# Nanobody substitutions at the interface with Giardia ribosomal protein S12

The starting design is a 121-residue nanobody (VHH) that has no reliably predicted position on its target, ribosomal protein S12 from Giardia. All structures and binding changes described here are computed, not measured.

Target sequence: MADTTRENFLKETFKRIHNMDGLVTGHRQVFKYLERKRAKICFLASDCEEKQYADIVECLCKEYKVHLCKKFTRRTLGELTGQVRCLADSDKIIKVVPASACVIHNFVGMSSGDVDSFLTKLDEQ

Starting design: EVQLVESGGGVVQPGRSLRLSCAASGFTFSSITMHWVRQAPGKGLEWIGNIRPDGSARYNPSLKSLVTISRDDSTNTLYLQMNSLRAEDTAIYYCARYMYDPETNDLFMYWGKGTLVTVSS

Predicted starting complex, target first:
């Protein structure tokens, strides 16, 4: 069993941030938020297929001191960012649309302790 | 109140080793990834590395063979071991952690005052 508690915590936290409009996905939006210095944390898929895009994202994060996490696959990022299709009126996922990158730009409604906990869980193995 | 106090800096001869300390208070040190950064005279900031709550460390590739980061969670102390010091290692050394301010939605690096290391004959 992988760290199911860690996975559930991360999914719930991403869902919370997404529901408060603090998350963007997709190549264009991620680049826009990085370029305009609006990104707080950037996620780049470990299996991102577009090397030039991945290199640009890494460069921008380094230049603007944006926290960069490369721990998740495209499938996992799709799940975390809510790019899923569920069974009607259910939390059961039947399809995941992969995501190559996403950006958290706002932690609306989260305390400093909530964000500390989130960053710690991101860093865990 | 979060406080980070660096110590152990001073004048050392080239080729020698030096260990810097960072005393932390005002937060749960054992739960936080800690960083070391430095700033040489007239230069920008250079990230040295970090150490996670589980004790695993990551380093700036250009410094990897020269430094070791460790932590003692029982004393809330972060350490930087530097070996084979060179004149270009002369800098102010800072320990740091990320902090989030919910009022401003700022995620920023909070730093101590720093400790000066001068590598000179």
């Amino acid at each position: 069993m992988a760290d199911t508690t860690r996975e559930n915590f991360l999914k719930e936290t991403f869902k919370r941030i997404h529901n408060m409009d603090g998350l963007v996905t997709g190549h264009r939006q991620v680049f826009k938020y990085l370029e305009r210095k609006r990104a707080k944390i950037c996620f780049l898929a470990s299996d991102c297929e577009e090397k030039q895009y991945a290199d640009i994202v890494e460069c921008l994060c380094k230049e603007y001191k944006v926290h960069l996490c490369k721990k998740f696959t495209r499938r996992t990022l799709g799940e975390l960012t809510g790019q899923v299709r569920c069974l009607a009126d259910s939390d059961k996922i039947i399809k995941v649309v992969p995501a190559s990158a996403c950006v958290i730009h706002n932690f609306v409604g989260m305390s400093s302790g909530d964000v500390d906990s989130f960053l710690t869980k991101l860093d865990e193995q | 109140e979060v406080q980070l106090v660096e110590s152990g800096g001073g004048v050392v001869q080239p080729g020698r080793s030096l260990r810097l300390s960072c005393a932390a208070s005002g937060f749960t040190f054992s739960s936080i990834t800690m960083h070391w950064v430095r700033q040489a005279p007239g230069k920008g900031l250079e990230w040295i590395g970090n150490i996670r709550p589980d004790g695993s460390a990551r380093y700036n590739p250009s410094l990897k063979s020269l430094v070791t980061i460790s932590r003692d969670d029982s004393t809330n102390t972060l350490y930087l071991q530097m070996n084979s010091l060179r004149a270009e290692d002369t800098a102010i050394y800072y320990c740091a952690r990320y902090m989030y301010d919910p009022e401003t939605n700022d995620l920023f690096m909070y730093w101590g005052k720093g400790t000066l290391v001068t590598v000179s004959s």

Residues are numbered sequentially along each chain, not by an antibody scheme. Each mutant is built on and compared with the current lead, the best design up to that point.

## 1. Thr33Trp, Arg52Lys and Leu107Asp

The predicted outcome of Thr33Trp, Arg52Lys and Leu107Asp is a loss of binding. Together they add bulk to CDR1, keep a positive charge in CDR2 and put a negative one in CDR3. Neither design can be placed with confidence, so contacts cannot explain the loss.

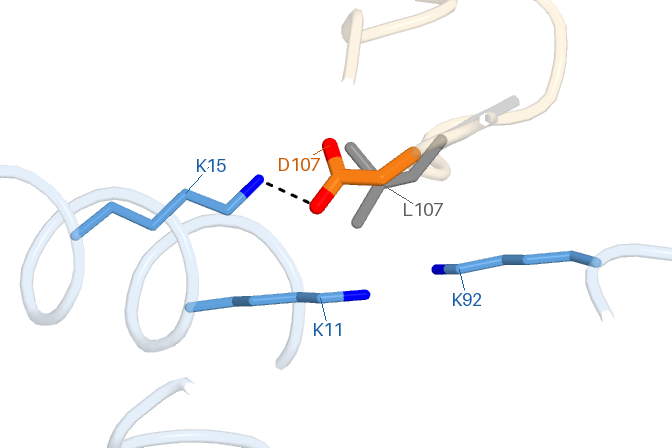
Leu107Asp near target Lys11, Lys15 and Lys92, with the old binder laid onto the new pose, the old side chain gray, the new one orange and target residues blue. Each close-up shows one of several predicted models, with close polar atoms joined by dashes; a bond that most other predictions lack is treated as absent in the text.

## 2. Ser31Arg and Tyr100Thr

Introducing Ser31Arg and Tyr100Thr gives a decline in predicted binding. CDR1 acquires a long, positive side chain while CDR3 loses an aromatic ring. The complex remains uncertain, and either substitution could be responsible.

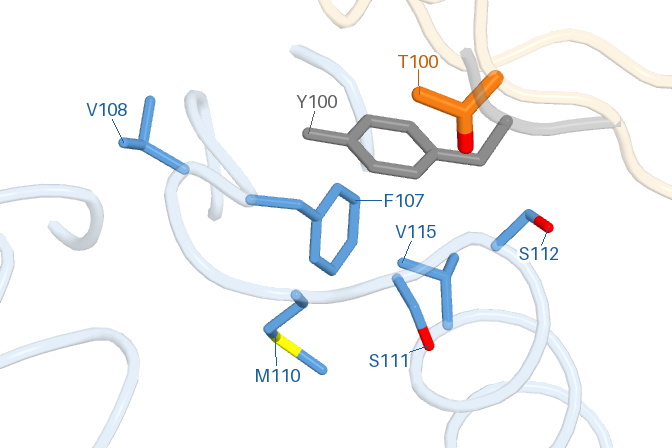
Tyr100Thr beside target Phe107, Ser112 and Val115.

## 3. Asp54Ser, Arg58Asn and Tyr98Arg

With Asp54Ser, Arg58Asn and Tyr98Arg, modelled binding is enhanced. The nanobody now adopts a defined position, with its Arg98 lying against target His67 and hydrogen-bonding to it. Ser54 and Asn58 in CDR2 make no consistent contact, but removing their predecessors' charges may matter, so no single change earns the credit. All three are carried forward.

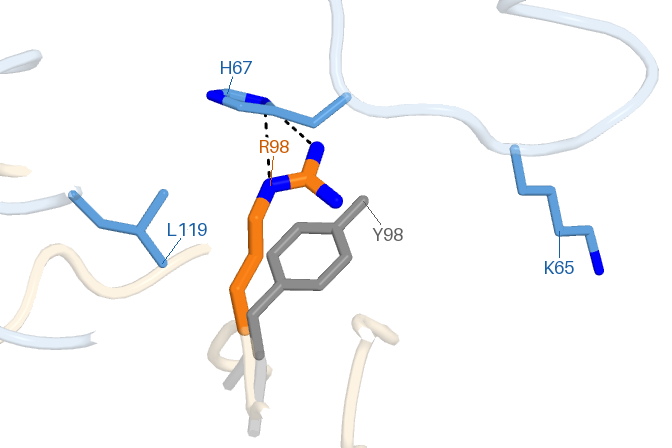
Tyr98Arg with target Lys65, His67 and Leu119.

## 4. Tyr100Phe and Asp101Ser

The outcome of Tyr100Phe with Asp101Ser is a loss of predicted binding. In the current lead, Tyr100 rests on target Phe107 and Val115, while binder Asp101 has no regular partner on the target. The mutant cannot be placed reliably. The tyrosine hydroxyl may matter, or the aspartate may support the shape of CDR3.

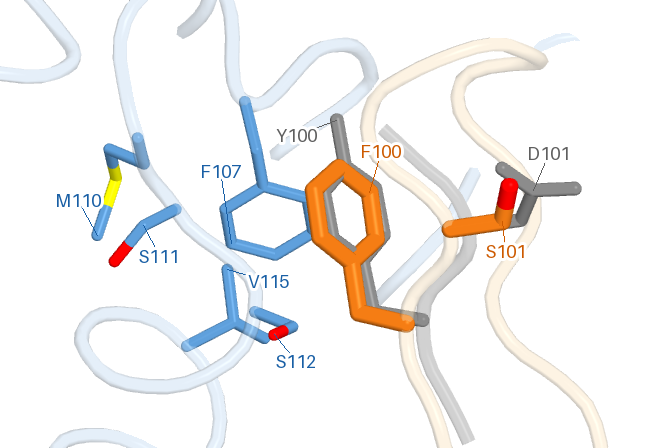
Tyr100Phe and Asp101Ser near target Phe107, Ser112 and Val115.

## 5. Pro102Tyr and Asn105Gln

Introducing Pro102Tyr and Asn105Gln brings a steep decline in computed binding. Binder Pro102 only grazes target Met110 and Ser112. Binder Asn105 is more involved: it hydrogen-bonds to the backbone of target His105 and Phe107, lies against target Asn106, and bonds through its own backbone to target Lys40. The mutant has no dependable pose, perhaps because the longer amide misaligns these bonds or because the loop needs proline's rigidity.

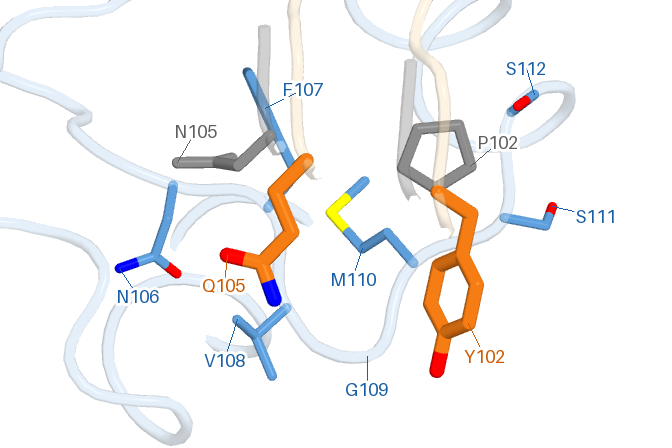
Asn105Gln and Pro102Tyr along the target stretch from Asn106 to Ser112.

## 6. Arg98Thr

In the Arg98Thr mutant, predicted binding is diminished. Arginine supplies a hydrogen bond and packing at target His67, whereas with threonine the nanobody's placement becomes uncertain. The short, branched side chain probably cannot reach the histidine.

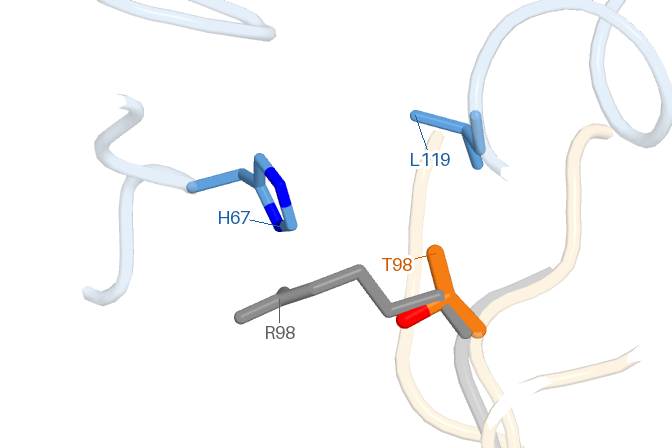
Arg98Thr with target His67 and Leu119.

## 7. Arg52Leu

The outcome of Arg52Leu is a gain in predicted binding. The CDR2 arginine touches target Asp123 and hydrogen-bonds to its backbone, but also sits near the positive charge of target Lys71. Leucine keeps the packing on Asp123, and relief from charge repulsion plausibly outweighs the lost bond. This mutant becomes the current lead.

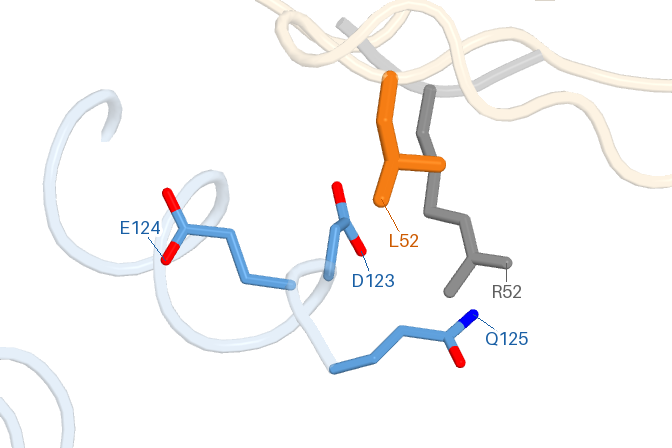
Arg52Leu beside target Asp123, Glu124 and Gln125.

## 8. Ile32Gln

Introducing Ile32Gln produces a decline in modelled binding. Both side chains at this CDR1 position lie against target Asp116, and glutamine adds a hydrogen bond to it. Binder Leu52 also reaches target Glu124. These added contacts do not account for the decline; isoleucine may be better at supporting the loop.

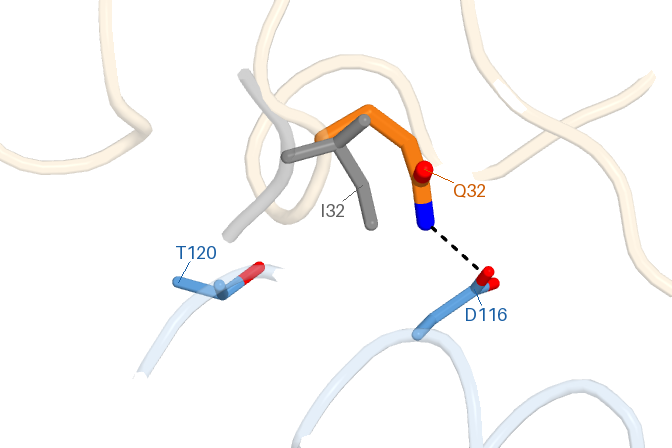
Ile32Gln with target Asp116 and Thr120.

## 9. Leu107Ile

With Leu107Ile, predicted binding is greatly diminished. This CDR3 side chain moves from target Lys40 to target Ile41, Phe107 and Leu119. Other contacts appear, including a salt bridge from binder Asp106 to target Lys40. However, binder Arg98 stops packing against target His67, and binder Asn105 loses its bond to the backbone of target Phe107. Branching nearer the main chain may shift the loop away from its more valuable contacts.

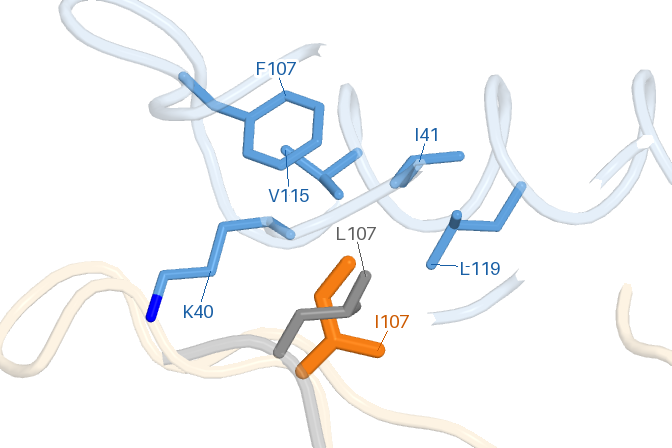
Leu107Ile among target Lys40, Ile41, Phe107 and Leu119.

## 10. Thr33Lys

The computed outcome of Thr33Lys is a large loss of binding. Threonine in CDR1 touches target Asp123 and hydrogen-bonds to it; lysine stays in contact and forms a salt bridge instead. That exchange looks favorable and leaves the result unexplained. A long, charged side chain may be costly to fit here and to strip of water.

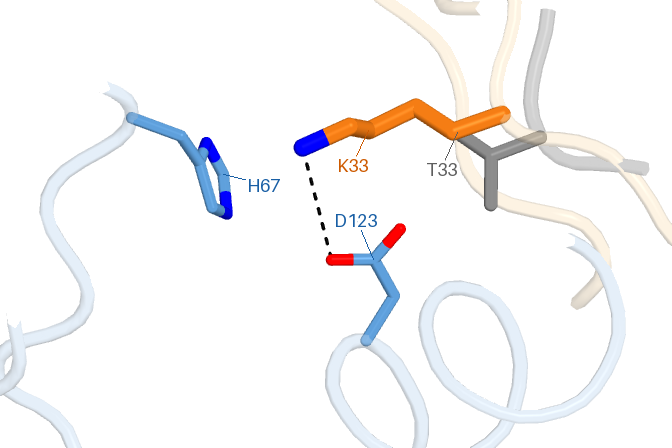
Thr33Lys with target His67 and Asp123.

## 11. Ser31Tyr, Leu52Thr and Arg97Glu

Introducing Ser31Tyr, Leu52Thr and Arg97Glu gives a sharp decline in predicted binding. Binder position 31 loses its backbone hydrogen bond to target Thr120, while Thr52 lies against target Asp123 and Glu124. The salt bridge from binder Arg97 to target Asp116 disappears, as does the bond from binder Thr33 to target Asp123. New CDR2 hydrogen bonds to target Glu124 and Gln125 do not compensate. Reversing a charge beside an acidic helix is a likely cause, though it is not isolated.

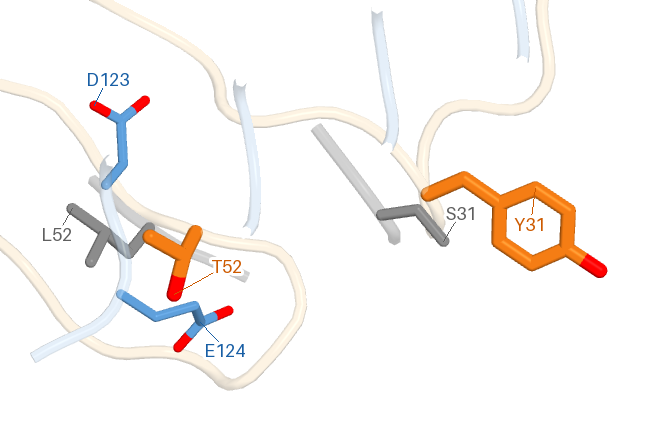
Leu52Thr and Ser31Tyr with target Asp123 and Glu124.

## 12. Glu103Arg

In the Glu103Arg mutant, predicted binding is essentially preserved. Neither side chain engages the target consistently, which probably explains why this CDR3 position tolerates a charge reversal. The current lead keeps Glu103.

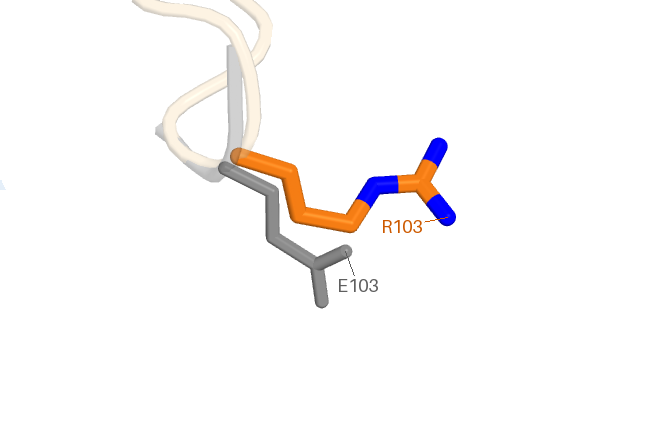
Glu103Arg, with no target residue close enough to be drawn.

## 13. Arg98Ser and Asn105Gly

The outcome of Arg98Ser with Asn105Gly is a loss of modelled binding. Ser98 gives up target His67 and only brushes target Asp116 and Leu119. Gly105 keeps the backbone bond to target Lys40 but loses the contacts with target residues 105 to 107. CDR1 and CDR2 also rearrange their bonds around target Thr120 and Asp123. Both truncations remove interactions, so both may contribute.

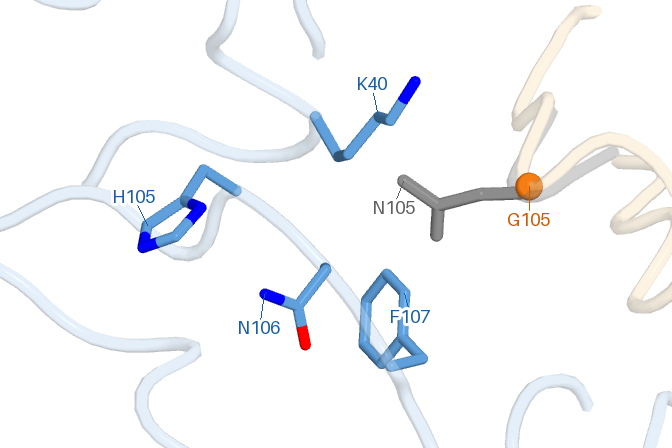
Asn105Gly with target Lys40, His105, Asn106 and Phe107.

## 14. Tyr100Val

Introducing Tyr100Val causes a large decline in predicted binding. Tyrosine covers target Phe107 and Val115, whereas the valine mutant has no well-defined position. Hydrophobic character alone seems insufficient for this patch, which may require the reach and broad face of tyrosine.

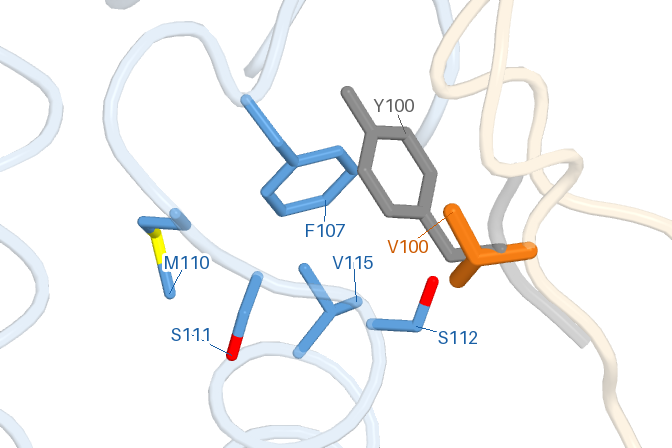
Tyr100Val near target Phe107, Met110 and Val115.

## 15. Arg98Gln

With Arg98Gln, computed binding is diminished. Glutamine still hydrogen-bonds to target His67, but its packing moves from that residue to target Leu119. This suggests that the hydrogen bond is not enough without close contact against the histidine.

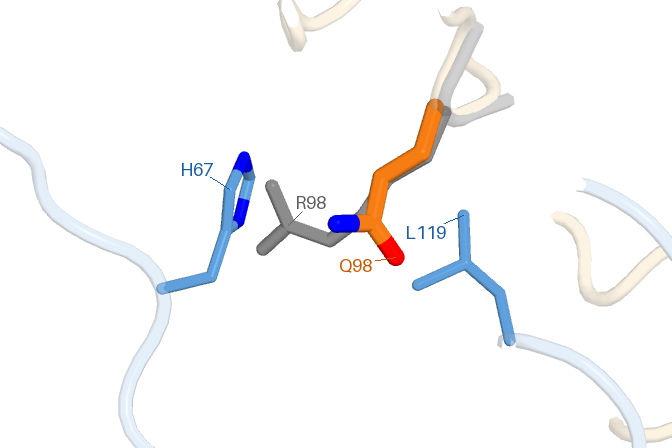
Arg98Gln with target His67 and Leu119.

## 16. Ser31Arg and Tyr100His

The predicted outcome of Ser31Arg with Tyr100His is a large loss of binding. In the current lead, the Ser31 backbone bonds to target Thr120, and Tyr100 sits on target Phe107 and Val115. The mutant's placement is unresolved. A smaller, more polar ring may suit that patch poorly, but this pair does not separate its effect from the arginine's.

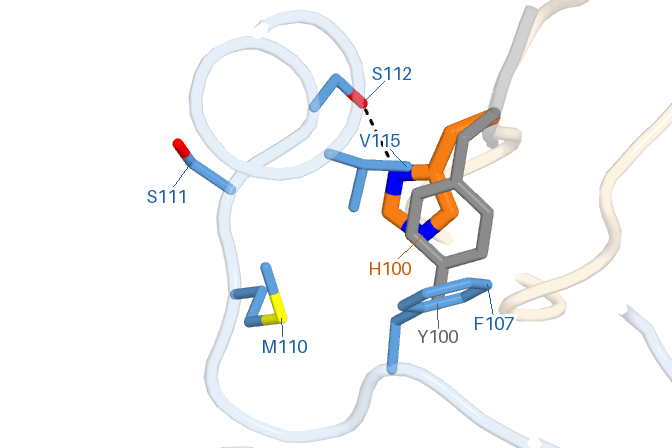
Tyr100His near target Phe107, Ser112 and Val115.

## 17. Ser31Glu and Arg98Tyr

Introducing Ser31Glu and Arg98Tyr yields a large improvement in predicted binding. Tyr98, the starting residue at this position, hydrogen-bonds to target His67 and packs against both it and target Leu119, combining what arginine and glutamine each offer.

Glu31 has no lasting contact, and the backbone bond to target Thr120 is lost, although that threonine now meets binder Thr33 and Leu52. Binder Asn50 replaces Thr33 in bonding to target Asp123. The contacts point toward tyrosine, but neither substitution is tested alone. Both enter the current lead.

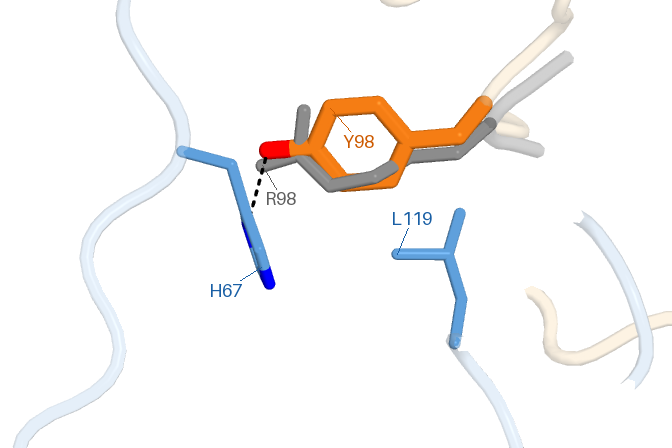
Arg98Tyr with target His67 and Leu119.

## 18. Tyr100His

With Tyr100His alone, modelled binding is greatly diminished. Histidine still touches target Phe107 and Val115 and adds hydrogen bonds to target Ser112. Binder Asn105, however, loses its bonds to target Lys40 and His105 and shifts its packing from target Asn106 to Phe107 and Val108. Binder framework residue Leu45 also meets target Lys65. The smaller ring appears to reseat the nanobody at the expense of the asparagine's network.

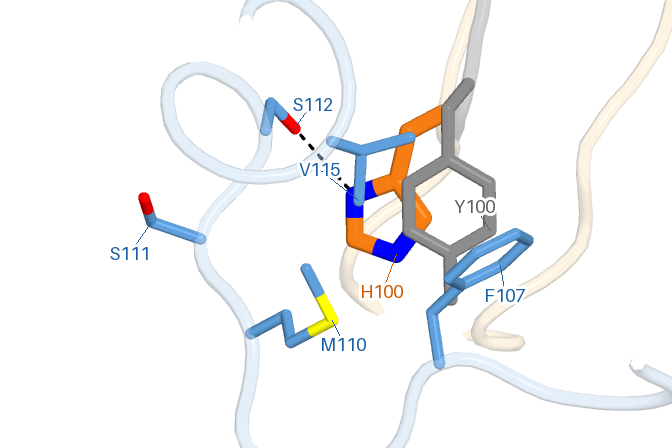
Tyr100His with target Phe107, Ser112 and Val115.

## The best design and what the target favors

Mutant 17 is the best design overall, with far better predicted binding than the start and a confidently modelled interface. It carries Ser31Glu, Arg52Leu, Asp54Ser and Arg58Asn, with position 98 back at tyrosine.

Final design: EVQLVESGGGVVQPGRSLRLSCAASGFTFSEITMHWVRQAPGKGLEWIGNILPSGSANYNPSLKSLVTISRDDSTNTLYLQMNSLRAEDTAIYYCARYMYDPETNDLFMYWGKGTLVTVSS

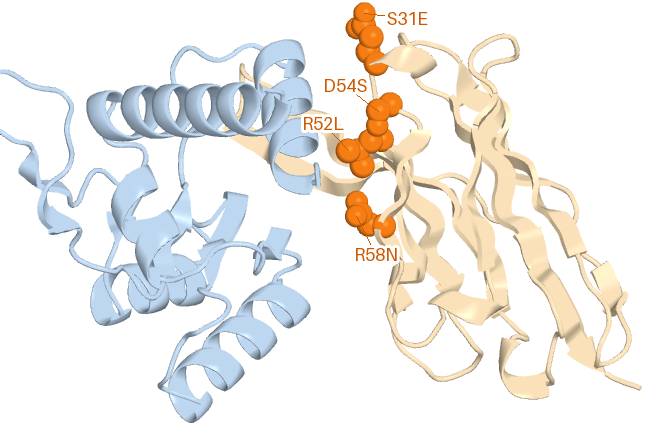
The final complex, with the target pale blue, the binder pale orange and the side chains that differ from the start as orange spheres.

The predictions favor a CDR3 with tyrosine at position 98, against target His67 and Leu119, and at position 100, against target Phe107 and Val115. Around these, they favor a short amide, Asn105, that bonds to the target backbone; a positive Arg97 opposite target Asp116; and leucine rather than isoleucine at position 107, which finally rests on target Ile41.

Along the target's acidic C-terminal helix, the preferred CDR1 and CDR2 contacts are uncharged. Binder Ile32, Leu52 and Pro53 provide nonpolar packing, Thr33 hydrogen-bonds to target Thr120, and binder Asn50 and Asn58 bond to target Asp123.

In the binder, the predictions argue against lysine at 33, arginine at 52, glutamine at 32, smaller side chains at 98 or 100, and probably an acid at 97, while position 103 accepts either charge. An added hydrogen bond or salt bridge does not by itself improve modelled binding, particularly when it disturbs the existing fit of CDR3.